Biochemist: The target is the MsrB domain of Drosophila melanogaster methionine-R-sulfoxide reductase B1.

Target sequence: KEELRKRLTPVQYQVTQEAGTERPFTGCYNKHYEKGVYQCIVCHQDLFSSETKYDSGCGWPAFNDVLDKGKVTLHRDASIPGGNILLLIAHPERIRTEVRCARCNAHMGHVFEDGPKPTRKRYCINSASIEFVNA

Starting minibinder: GEEEEFKILLKELFKEYKEETGIDPKKERKKLIKLVKKAAKEKDNDKKIKILEEIKDNLIKLADKFPDINSEYENDLFNLTAKYKRKLKEENQ

Here is the predicted structure of the unmutated complex.
Amino acid sequence: KEELRKRLTPVQYQVTQEAGTERPFTGCYNKHYEKGVYQCIVCHQDLFSSETKYDSGCGWPAFNDVLDKGKVTLHRDASIPGGNILLLIAHPERIRTEVRCARCNAHMGHVFEDGPKPTRKRYCINSASIEFVNA
Amino acid sequence: GEEEEFKILLKELFKEYKEETGIDPKKERKKLIKLVKKAAKEKDNDKKIKILEEIKDNLIKLADKFPDINSEYENDLFNLTAKYKRKLKEENQ
């Protein structure tokens, strides 16, 4: 934990260790499409291939698949900022599925079911949780 | 529907801005509400997609005015525009 605070930027630490979400359209990989692999910034496990990256227009890097399903874990996220439970009841699509690195449990982002065929998945991943490595 | 979802999220977002900063960005609020209503009335999927892009662009401009606020309602609005644009694009296929 102390090593992570020294190695990671404040945003990287907030995202991976405190389950924060970086501001939309600010991440360095938001419009990054070079060939290679995106690794967990914490443990350096390969998570996403550039081949699955696409432009979702949502403000975060988006991938339509993970390299291997065993590389991430999925967790239900019913958190309600501002405490508006009625909004969540009226709009259950606001219940999100959290994506964490399976090896080190770092928070990566969320996955949605509105992605392109064939997977229909949109892994919406914080730039601060990953590091790109050229092919 | 779609119009109601956007209106609810916009209401909460502007409430948050006012509570956190004391500022009501009235021009941006009125423009976004007009765009949401315009999208709801539009029957042509290609034109509706363009209106959704315009909503996204105005949300980006609005977010730039409040750089110290990281709003989950903002995030929800961006996700909602992506959802409906994808849905309309698939209907055109």

All structures and binding outcomes here are computed predictions, with no measurements behind them.

If the binder carried P67D and I69Q, would its binding get stronger?

Structural biologist: In a binder loop, P67 grazes target R23 and I69 hydrogen-bonds to it through the backbone. No, predicted binding weakens instead. The mutant has no reliable placement, perhaps because the loop loses its shape, so the starting design remains the incumbent.

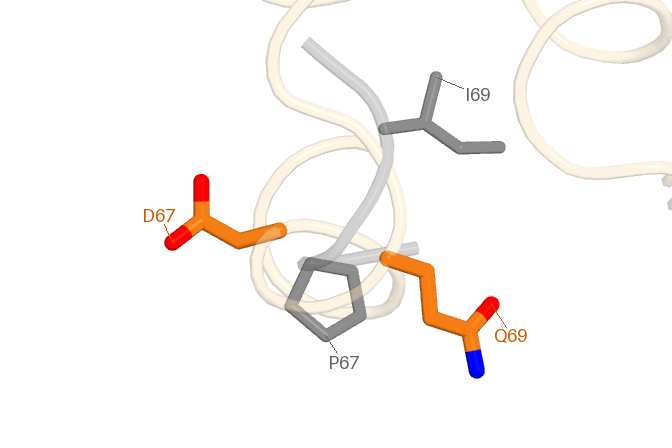
P67D and I69Q, with the old binder overlaid on the new pose, old side chains gray, new ones orange and target residues blue, though none is near enough to draw here. These views use one predicted model apiece and draw its polar contacts as dashes; some don't hold up in repeat predictions, and the text doesn't count them.

Biochemist: R29I with N79E would impair recognition. True?

Structural biologist: Binder R29, in helix 2, has no steady partner; N79, in helix 4, touches target F112 and hydrogen-bonds to R122. True, predicted recognition suffers. No dependable pose emerges. An acid may be unwelcome beside F112, but either edit could be responsible.

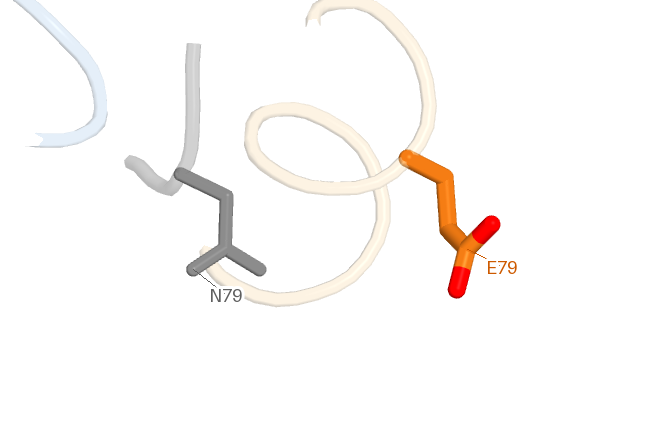
N79E, with the old binder overlaid on the new pose and no target residue within drawing range.

Biochemist: Describe the binding consequence of A40V.

Structural biologist: A40, in binder helix 2, makes no lasting target contact. Predicted consequence: none. Valine makes no lasting contact either, and although binder I69 loses its bond to target R23, the result is about level. The incumbent stays.

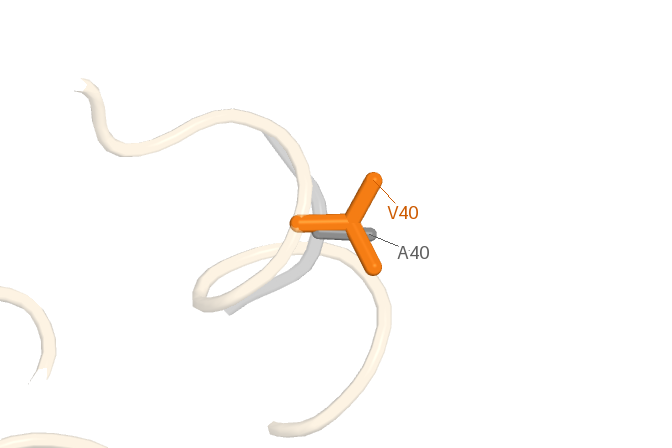
A40V, with no target residue close enough to show.

Biochemist: Does K83H sacrifice binding strength?

Structural biologist: K83, in binder helix 4, only brushes target D114. Yes, predicted strength is sacrificed. The mutant cannot be placed with confidence, which so faint a contact does not explain.

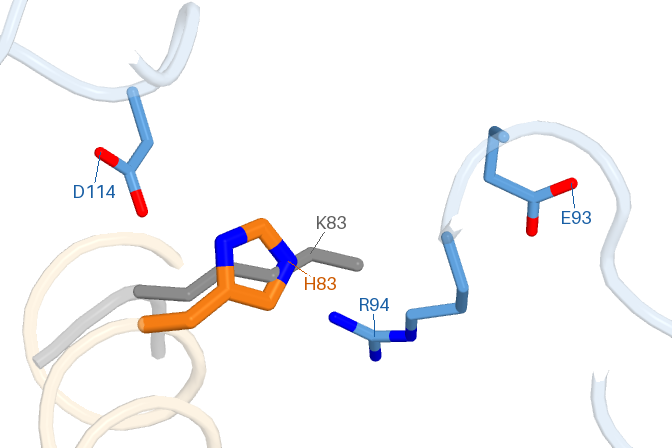
K83H with target E93, R94 and D114.

Biochemist: Is E90Y an improvement?

Structural biologist: E90, late in binder helix 4, forms a salt bridge with target R120. No, a predicted regression. The pose becomes uncertain, plausibly because neutral tyrosine cannot replace that charge pairing.

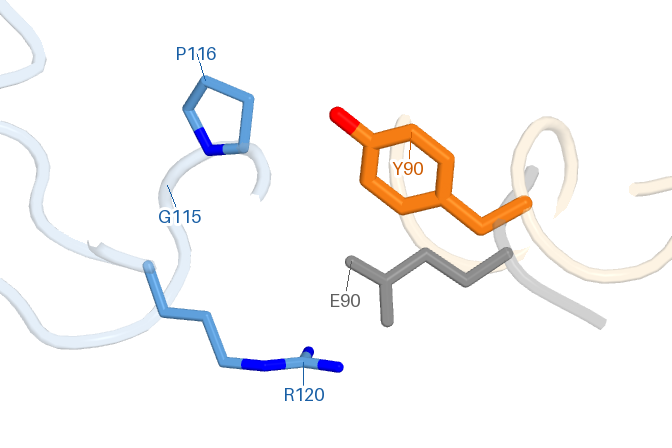
E90Y with target G115, P116 and R120.

Biochemist: What happens when the binder carries Q56's amide and a ring at 79, through K56Q and N79H?

Structural biologist: K56, in binder helix 3, rests against target F25, while N79 meets target F112 and R122. Predicted binding improves greatly, making this the incumbent. Q56 hydrogen-bonds to the backbone of target G57. H79 keeps both of asparagine's partners and adds target W60 and C124, so its ring may fill this aromatic patch better. Binder D76 also gains a salt bridge to target R96. Neither edit can take the credit alone.

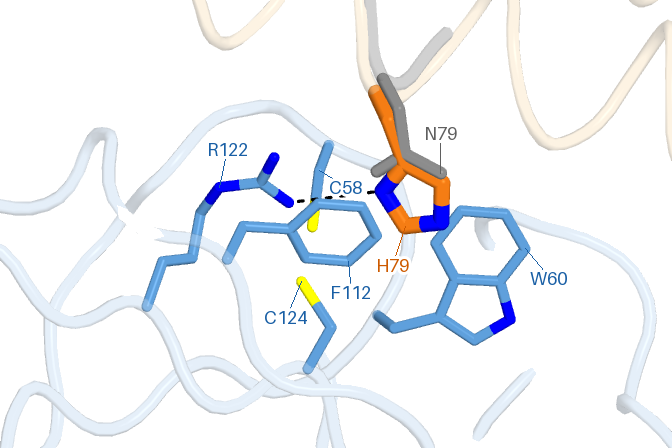
N79H with target C58, W60, F112, R122 and C124.

Biochemist: If we add A63D and R86Q, does binding get stronger?

Structural biologist: The backbone of A63, in binder helix 3, bonds to target R23; R86, in helix 4, lies against target G115 and P116. Yes, it is predicted to strengthen, and both edits are kept. D63 adds a salt bridge to R23, while Q86 preserves the packing. Both make the binder more negative, which may suit this arginine-rich site.

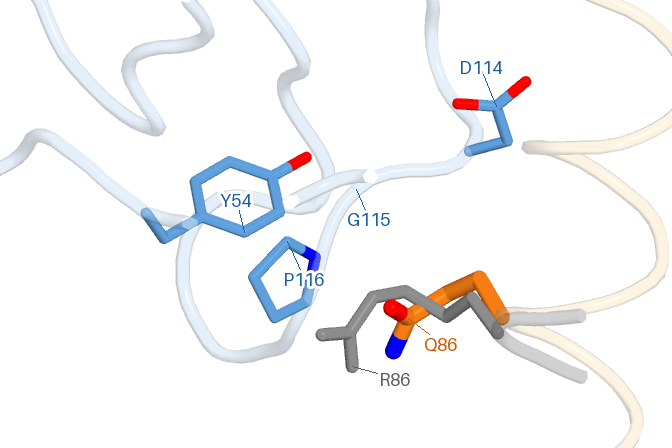
R86Q with target Y54, D114, G115 and P116.

Biochemist: N75H with A82P would impair recognition. True?

Structural biologist: In binder helix 4, N75 touches target W60 and A82 touches target C58. True, predicted recognition is severely impaired. No trustworthy pose remains. Proline lacks the backbone hydrogen a helix needs, making it the likelier culprit, though this pair cannot establish that.

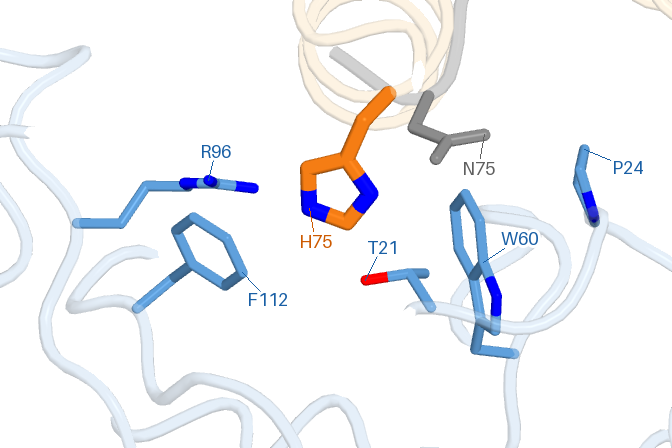
N75H with target T21, P24, W60, R96 and F112.

Biochemist: What does Q56E do?

Structural biologist: Binder Q56 hydrogen-bonds to the backbone of target G57. The prediction: decline. E56 hardly reaches G57, probably because glutamate cannot donate a hydrogen bond as the amide can. Q56 stays.

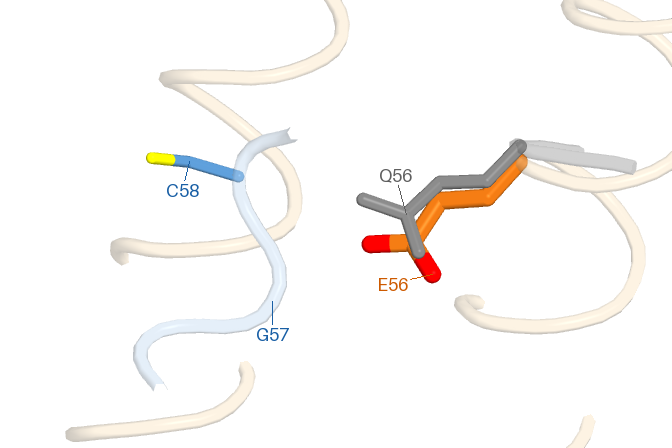
Q56E with target G57 and C58.

Biochemist: Does N75H alone sacrifice strength?

Structural biologist: Binder N75 leans on target W60. No, predicted strength improves slightly, and this becomes the incumbent. H75 reaches target T21 and P24 as well as W60, suggesting that the ring covers more surface. That also points to A82P as the cause of the earlier collapse.

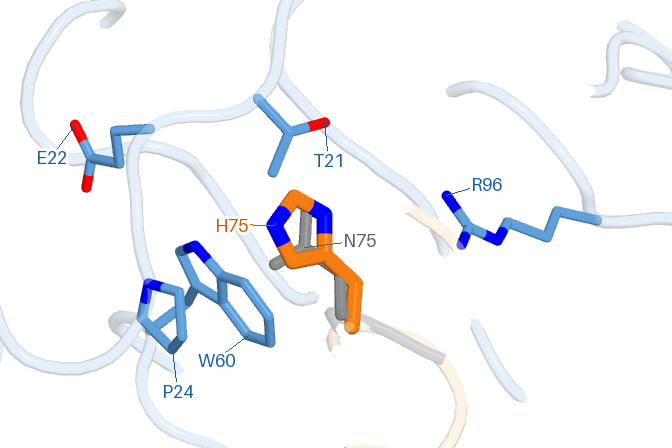
N75H with target T21, E22, P24, W60 and R96.

Biochemist: Does D63L with A82V represent an improvement?

Structural biologist: Binder D63 pairs with target R23, and A82 sits against target C58. No; predicted binding is neither better nor worse, so the incumbent stands. L63 makes a backbone bond to target R23 and contacts P24 and F25, while V82 touches target C58 and R122. Extra packing may offset the lost salt bridge.

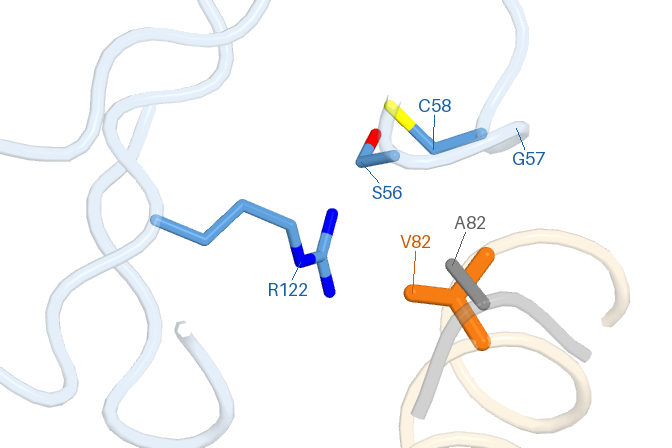
A82V with target S56, G57, C58 and R122.

Biochemist: What happens with D63Y and H79Q?

Structural biologist: Binder D63 has that same salt bridge; H79 contacts target W60, F112 and C124 and bonds to R122. Binding is expected to stay level, and neither edit is kept. Y63 lies against target R23 and bonds to the P24 backbone. Q79 retains histidine's partners except C124. Either both edits are tolerated or their effects cancel.

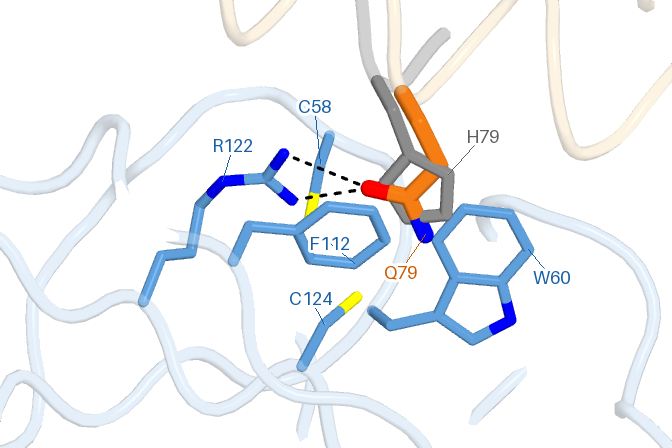
H79Q with target C58, W60, F112, R122 and C124.

Biochemist: Would N70K and Q86K make binding stronger?

Structural biologist: N70, in the binder loop, bonds to the backbone of target T21 and touches R23; Q86 rests on target G115 and P116. No, predicted binding weakens sharply. K70 merely skims target Q14, and binder P67 and I69 lose their backbone bonds to R23. K86 keeps its packing and adds target D114. A dislodged loop seems the likelier cause, though added positive charge at either position could hurt.

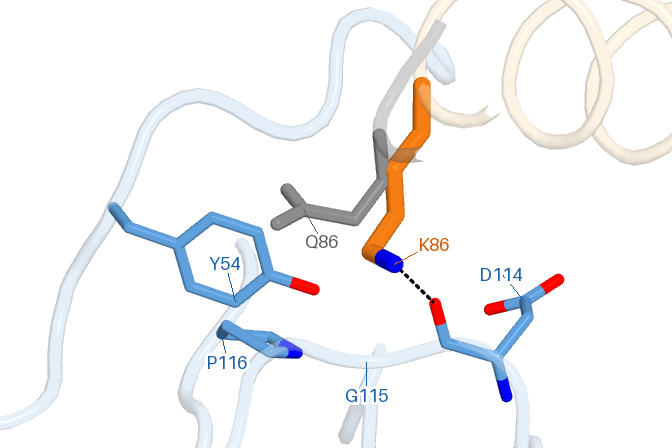
Q86K with target Y54, D114, G115 and P116.

Biochemist: H79D would impair recognition. True?

Structural biologist: Binder H79 nestles among target W60, F112 and C124, bonding to R122. True, modelled recognition is impaired. D79 gains a salt bridge to R122 but loses W60 and C124, and the binder loop loses contacts with target R23. Since the glutamine mutant holds level without C124, the cost may lie in losing W60 or placing charge in a nonpolar patch.

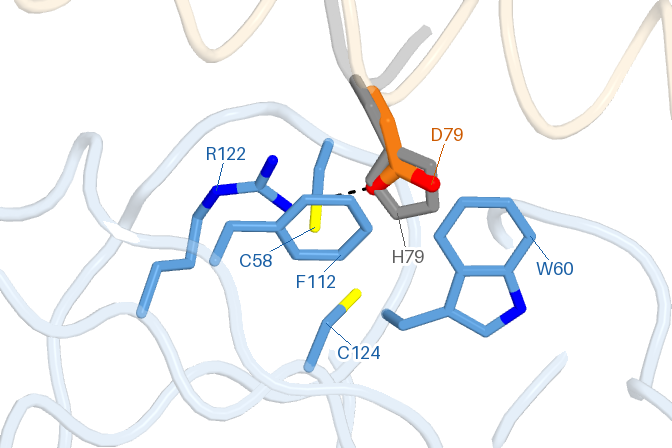
H79D with target C58, W60, F112, R122 and C124.

Biochemist: What is the consequence of Q86M?

Structural biologist: Binder Q86 lies against target G115 and P116. In the prediction, none. M86 still touches P116, suggesting that this contact needs no amide. The incumbent is unchanged.

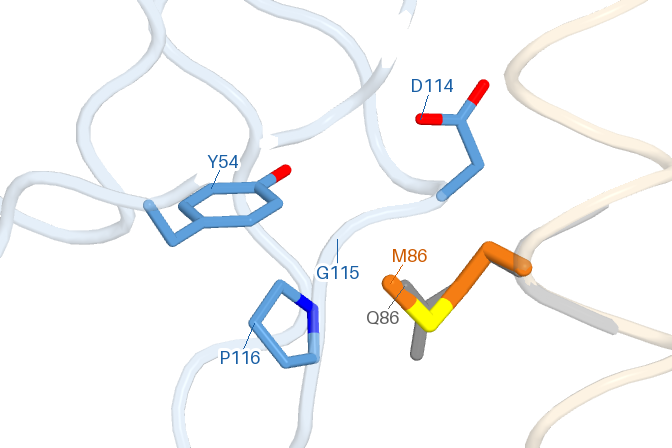
Q86M with target Y54, D114, G115 and P116.

Biochemist: Which design is best overall?

Structural biologist: The one carrying K56Q, A63D, N75H, N79H and R86Q. Its predicted binding is far better than the starting design's, with a confidently modelled interface.

Final sequence: GEEEEFKILLKELFKEYKEETGIDPKKERKKLIKLVKKAAKEKDNDKKIKILEEIQDNLIKLDDKFPDINSEYEHDLFHLTAKYKQKLKEENQ

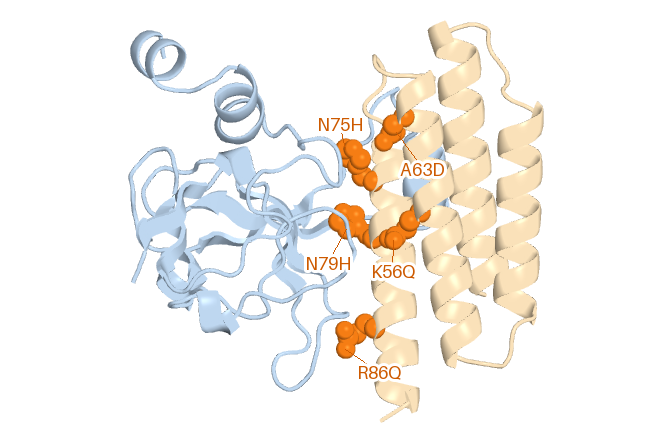
The final complex, with the target pale blue, the binder pale orange and side chains that differ from the start as orange spheres.

Biochemist: What does this target want from a binder?

Structural biologist: The predictions favor an intact helix 4, with histidines at binder positions 75 and 79 against target W60; glutamine may also serve at 79. Position 82 suits a small side chain, and 86 a neutral one. Binder E72, D76 and E90 pair with target arginines, though only E90 is probed by an edit. Binder I60 and F78 cover target F25, and I8 covers target L87 and H91, all likewise unprobed.

They also favor a hydrogen-bond donor at binder position 56 for target G57, and the P67, I69 and N70 loop holding target T21 and R23. Aspartate at 63 suits R23, although leucine and tyrosine appear tolerated in paired edits. They argue against acids at 56 or 79, proline within helix 4, histidine at 83, losing the acid at 90, and disturbing that loop.